# Editing a minibinder against a Ligilactobacillus animalis hydrolase

The target was an alpha/beta hydrolase family protein from Ligilactobacillus animalis.

Target sequence: MNYPLVSGEGGTTDLKFVRCKIFAVIEKYSEYILYVLGDSYGGYLASLLTDISRIKEVIVASGFISLRYQYLFSTERSWLKEYMDKGATDFFEIVQKKRVNSPILFIQGSADETTPIIQFDILKNNMKVHKLIGFKHREKGDKLNEVLKIILSQINK

Starting binder: MTEDERAVAALRRLARALRREARRLERAGRHREAYRTYLLYGIVKFARVMLSDPDENGIPEPREDDPDEDQLSAHGVVVVFEPPG

Predicted starting complex, target first:
């Protein structure tokens, strides 16, 4: 995963922008109930929106929850360290502070070497993790269709 | 153009068509059909995001109506709508 997204504030800046845009969407669609989907780095950002009660559920595909785990186990390096050095938070930290207000589902490949599934073991039974045996990071073709089916099924419950 | 690039372009066209149809249904008072169409629109957008190169998610397309959703998609984030109730 190679999202060299921001100079300066790093993840804090991206999170501020994403939060701002989410609230604008909430206001524009004030009578709708919303689901928020996040992919990879967008999954990390989406997981930080679970304090927003208007979001019925956050669904993360091939995401990550721990900046430290990603830095230690990922092939991507410098921007993760910059995030941590600049005080960026992650979903692992939010769980410890008990600030999760929205349900969240993680859809995670067991063979994903970009955002390894082992970082999700800390969540136990409190957070739903749907393990996809043998899936790698951001699979395409039929495997992508399987992820989309899981998302659609979760929303249509 | 690669097979992936063709698929992304097709998903963008489909998403635009679904959004237009959902708005048409909503104006016509056909709310259940509009809901289902908005749901498909959201899923198709997310499929495009997942299929796209991460570095290319932020590349502008000619879009006219919703800069907030475009900026979310550029960060790999998509919103899906459920009607009230």
């Amino acid at each position: 995963m190679n999202y060299p997204l921001v100079s300066g504030e790093g993840g804090t800046t991206d999170l501020k922008f994403v939060r701002c845009k989410i609230f604008a969407v909430i206001e524009k669609y004030s009578e709708y109930i919303l689901y928020v989907l996040g992919d990879s780095y967008g999954g990390y950002l989406a997981s930080l929106l679970t304090d927003i009660s208007r979001i019925k559920e956050v669904i993360v595909a091939s995401g990550f929850i721990s900046l430290r785990y990603q830095y230690l186990f990922s092939t991507e390096r410098s921007w993760l360290k910059e995030y941590m050095d600049k005080g960026a938070t992650d979903f692992f930290e939010i769980v410890q502070k008990k600030r999760v207000n929205s349900p969240i589902l993680f859809i995670q490949g067991s063979a994903d070497e970009t955002t390894p599934i082992i970082q999700f073991d800390i969540l136990k039974n409190n957070m739903k993790v749907h393990k996809l045996i043998g899936f790698k990071h951001r699979e395409k073709g039929d495997k992508l269709n399987e992820v989309l089916k899981i998302i659609l099924s979760q929303i249509n419950k | 153009m690669t097979e992936d690039e063709r698929a992304v372009a097709a998903l963008r066209r489909l998403a635009r068509a679904l959004r237009r149809e959902a708005r048409r249904l909503e104006r016509a008072g056909r709310h259940r059909e509009a809901y289902r169409t908005y749901l498909l629109y959201g899923i198709v957008k997310f499929a495009r995001v997942m299929l796209s190169d991460p570095d290319e998610n932020g590349i502008p397309e000619p879009r006219e109506d919703d800069p907030d959703e475009d900026q979310l998609s550029a960060h790999g984030v998509v919103v899906v709508f459920e009607p009230p109730g």

Every structure and binding effect described here was computed rather than measured.

## The third helix and its neighbours

The first step combined L39K, E69M, L72F and V78Y, and the predicted interface was far worse than the starting one. In the binder's third helix, L72 had nestled against target V18, K21 and I22. The binder shifted, leaving the larger phenylalanine against target V25 and Y29. In the second helix, L39K traded hydrophobic contact with target L152 and I155 for a hydrogen bond to N156.

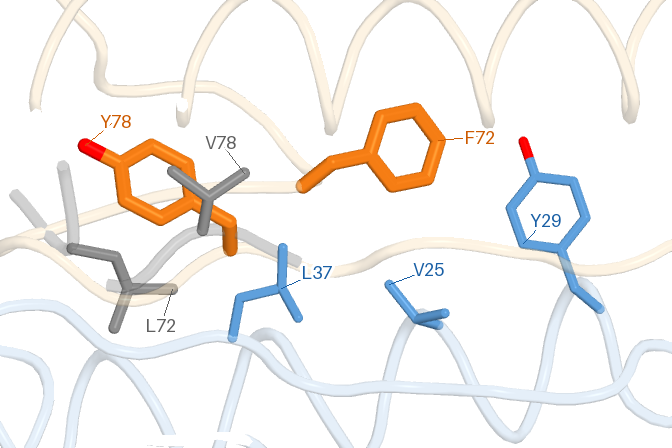
L72F and V78Y near target V25, Y29 and L37, with the old binder laid onto the new pose, old side chains gray, new ones orange and target residues blue. In every panel, a dashed line is a polar contact in that particular model; a bond that most other predictions lack is treated as absent in the text.

Per the model, F46K, M50F, Q71D and L72W probably impaired recognition severely. The binder could not be placed reliably, so its new contacts are unknown. Its F46 had covered a largely nonpolar patch including target L37, A61 and I151, plausibly a poor home for a charged lysine.

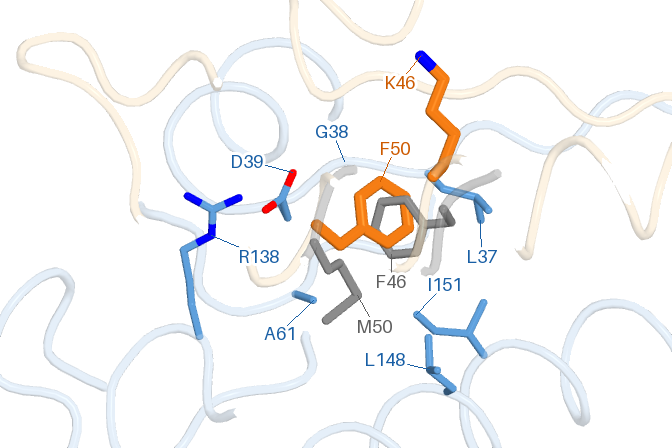
M50F and F46K with target L37, D39, A61, R138 and I151.

If tested, Y38V, P54V, E69G and E82R should come out far behind the starting design. The first three left no stable contacts at their positions. On the binder's strand, E82R kept a backbone hydrogen bond to target I33 but lost a hydrogen bond to target Y35 and a salt bridge to K56, whose positive charge arginine cannot complement.

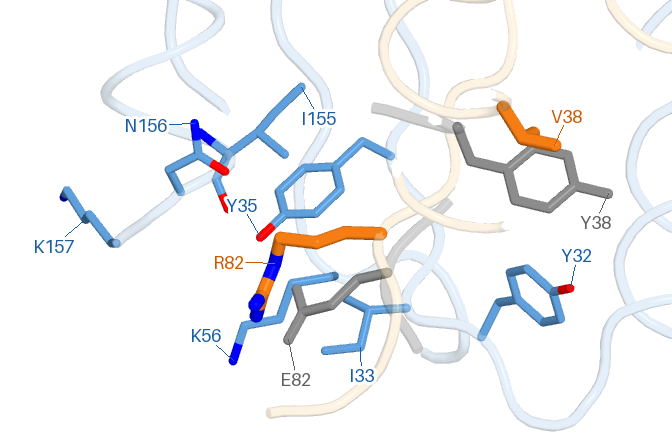
E82R and Y38V with target Y32, I33, Y35 and K56.

With H75Y and F81L, the modelled interface was likely better, and this became the best design so far. In the third helix, tyrosine kept histidine's contacts with target D14, V18 and L45, while adding contact with F17 and a backbone hydrogen bond to G42. On the strand, leucine retained only target Y29 and Y32 of phenylalanine's four partners. The larger ring at 75 is a tempting explanation, but neither edit was tried alone.

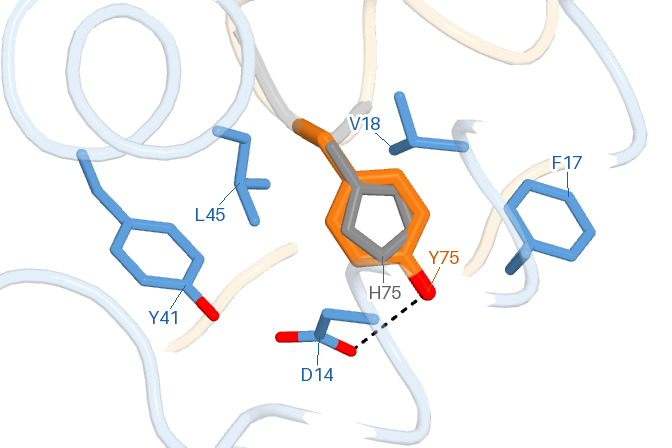
H75Y with target D14, F17, V18, Y41 and L45.

## The strand and the end of the second helix

V49I, L51I, E69K and G76N probably impaired recognition, according to the model. V49I preserved its contacts, and G76N kept its backbone bond to target D39. However, L51I drew away from target K140 and L144, and E69K gave up both packing and a hydrogen bond with target Y29. Binder Y75 also lost its new backbone bond.

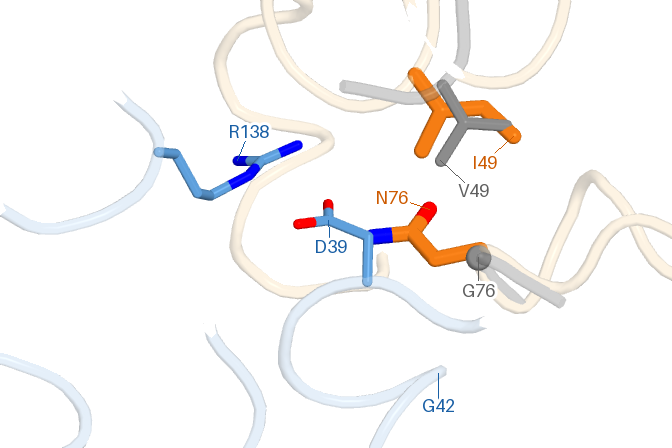
G76N and V49I with target D39, G42 and R138.

In a test, D53M and E82D would be expected to finish about level with the best design so far, and they were not kept. The loop methionine only grazed target R138. The shorter aspartate lost the hydrogen bond to target Y35 but maintained backbone pairing with I33, suggesting that the side-chain bond was dispensable.

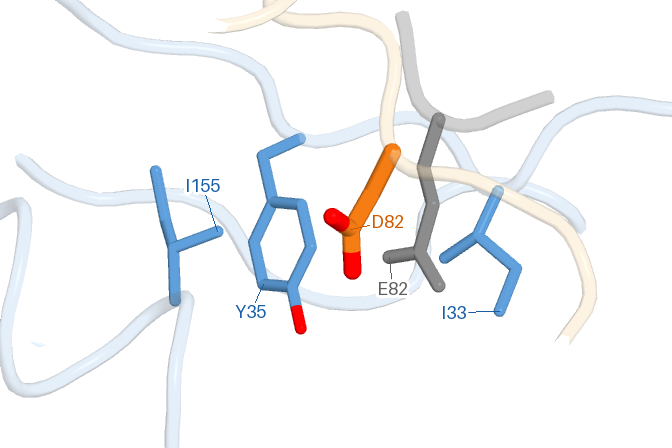
E82D with target I33, Y35 and I155.

For Y38F, L72M, V77D and V79W, the computed interface was much worse than that of the best design so far. V77D replaced a small nonpolar group resting on target G42 with a negative charge near target D39, where repulsion is likely. The binder moved, with W79 now pairing with target L37 and M72 leaving leucine's site for target Y29.

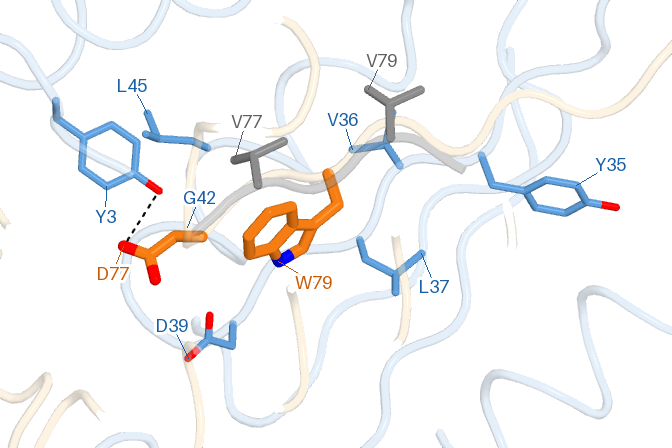
V77D and V79W with target Y3, L37, D39 and G42.

The next step, M50N with V79F, was predicted to weaken recognition greatly. Binder M50 had lain against target D39, L144 and V147. Asparagine hydrogen-bonded to D39 but no longer reached V147. F79 gained packing on target V25 and L34, while binder D68 lost packing on target K21 and A24. Either the missing hydrophobic reach at 50 or the added bulk at 79 could have been responsible.

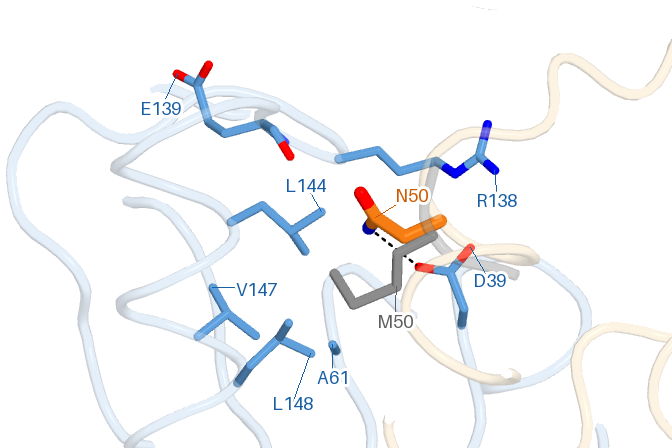
M50N with target D39, R138, L144 and V147.

A binder carrying Y35A, Q71M, L72S and V77K should, if tested, trail the best design so far by a wide margin. The small, polar serine kept none of leucine's contacts with target V18, K21 and I22. Q71M removed a hydrogen bond to target K21, V77K lost its packing on target G42, and the binder again changed position.

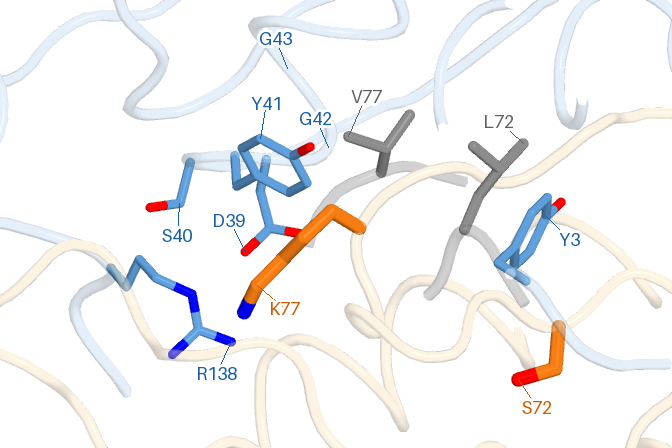
V77K and L72S near target D39, Y41 and G42, with the old binder laid onto the new pose.

## Around the target's K28 and Y32

L39F, D53P, D68E and E82N gave a likely better predicted interface, and all four were carried forward. Glutamate, one carbon longer than aspartate, still lay against target K21 and A24 but moved its salt bridge from K21 to K28. F39 preserved hydrophobic contact with target L152 and I155, and N82 preserved backbone pairing with target I33. P53 hardly met the target, though it may have stiffened its loop. The gain cannot be assigned to any one edit.

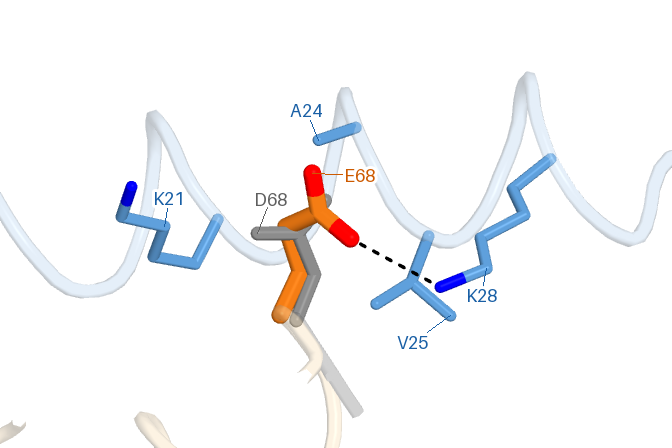
D68E with target K21, A24, V25 and K28.

Per the model, R19V and Y38V probably reduced recognition relative to the new best design so far. Removing binder R19 took a positive charge away from target K28, which might seem helpful. But valine at 38 did not replace tyrosine's aromatic packing against target Y29 and Y32, and binder E69 lost its salt bridge to K28.

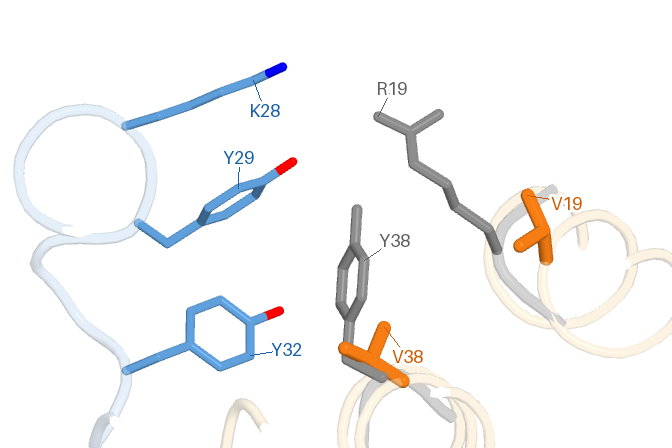
Y38V and R19V with target K28, Y29 and Y32.

Q71W and N82I would be expected to fall far behind the best design so far. Binder Q71 had touched target F17 and hydrogen-bonded to K21, whereas the bulky tryptophan merely brushed F17. I82 kept the backbone bond to target I33 but stopped packing against it. Binder Y35 and Y38 also lost contact with target Y32 and Y29, respectively.

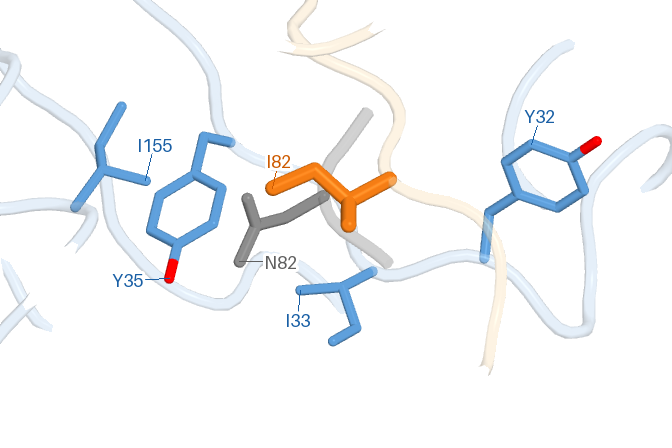
N82I with target Y32, I33, Y35 and I155.

## The hydrophobic faces of the second and third helices

The modelled interface for M50F, E69D, Y75F and L81V was likely worse than that of the best design so far. Shortening binder E69 removed its salt bridge to target K28 and its hydrogen bond to Y29. F50 picked up target A61 and R138 at the expense of V147 and L148. F75 and V81 kept most or all of the earlier contacts, making them less likely causes.

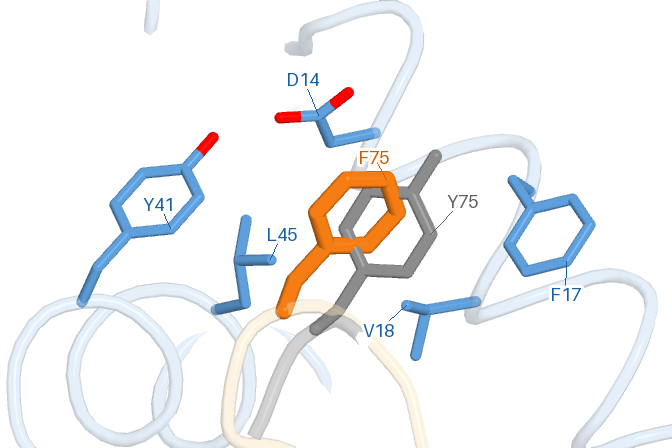
Y75F with target D14, F17, V18, Y41 and L45.

F39Y, M50L, P67A and E68L probably hurt recognition in the model. Tyrosine at 39, like lysine earlier, hydrogen-bonded to target N156 instead of packing against L152 and I155. L68 could not form the salt bridge to target K28, and L50 fell short of target V147. Binder P67 had little contact to lose.

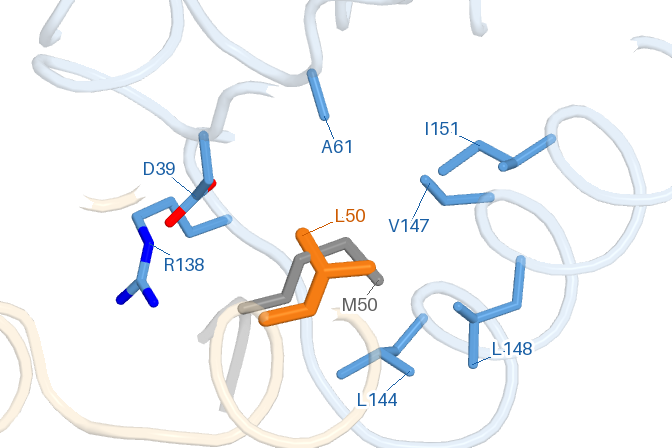
M50L with target D39, R138, L144, V147 and L148.

If tested, F46M and P67E should come out roughly level with the best design so far, so neither was adopted. The flexible methionine kept target L37 and I151, exchanging G38, D39 and A61 for L148 and L152. In the loop, E67 added a salt bridge to target K28. Both edits may have been neutral, or their effects may have cancelled.

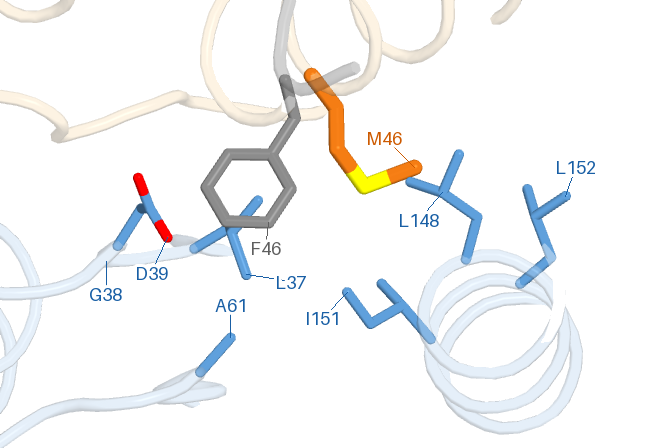
F46M with target L37, A61, L148, I151 and L152.

For Y75F and N82H, the predicted interface was about equal to that of the best design so far, which stayed in place. Phenylalanine reproduced tyrosine's contacts with target D14, F17, V18, L45 and G42, suggesting that the hydroxyl mattered little. H82 kept the strand pairing with target I33 and added contact with I155.

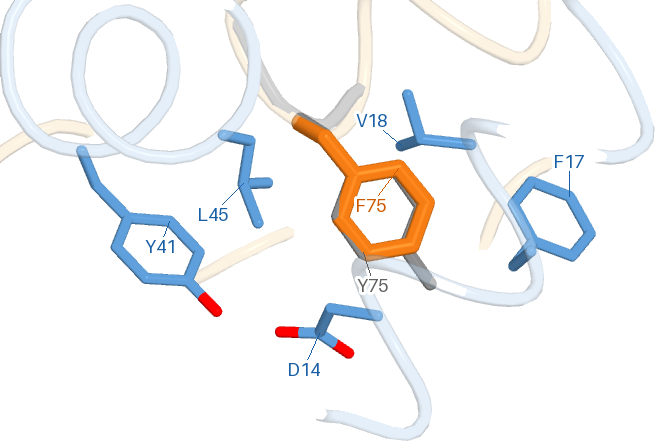
Y75F beside target D14, F17, V18, Y41 and L45.

## What this target wants from a binder

The best design overall carried H75Y and F81L from the fourth step, plus L39F, D53P, D68E and E82N from the tenth. It was predicted to improve on the start, with a confidently modelled interface.

Final binder: MTEDERAVAALRRLARALRREARRLERAGRHREAYRTYFLYGIVKFARVMLSPPDENGIPEPREDDPEEDQLSAYGVVVVLNPPG

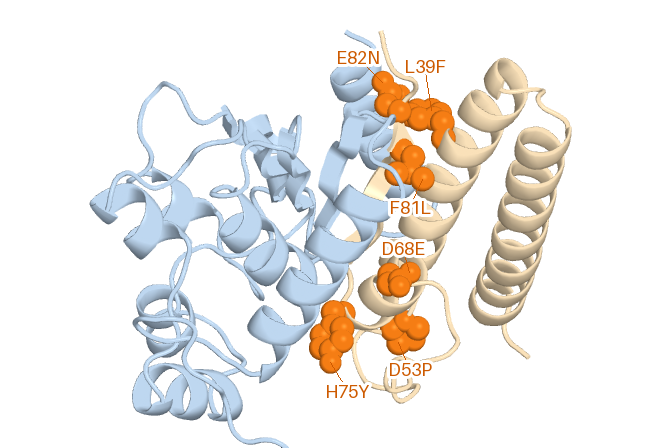
The whole final complex, with the target pale blue, the binder pale orange and side chains that differ from the start as orange spheres.

The predictions favor a binder whose backbone pairs with the target's strand, with binder positions 76, 78, 80 and 82 bonding to target D39, L37, Y35 and I33. Side-chain preferences are less certain, because edits always came in groups. Position 82 accepted glutamate, aspartate, asparagine and histidine, while arginine and isoleucine appeared only in much poorer designs, as did charges at 77 and aromatics at 78 or 79.

On the binder's second helix, the predictions favor nonpolar side chains: phenylalanine or leucine at 39 against target L152 and I155, phenylalanine or methionine at 46 against target L37 and I151, and methionine at 50 reaching target V147. Polar replacements at these positions are best avoided, and tyrosine is worth keeping at 38, beside target Y29 and Y32.

On the third helix, they favor tyrosine or phenylalanine at 75 against target F17, V18 and L45, and glutamates at 68 and 69 near target K28. They also favor keeping binder Q71 bonded to target K21, and binder L72 seated among target V18, K21 and I22. Every design that replaced either of those two residues was predicted to be far worse.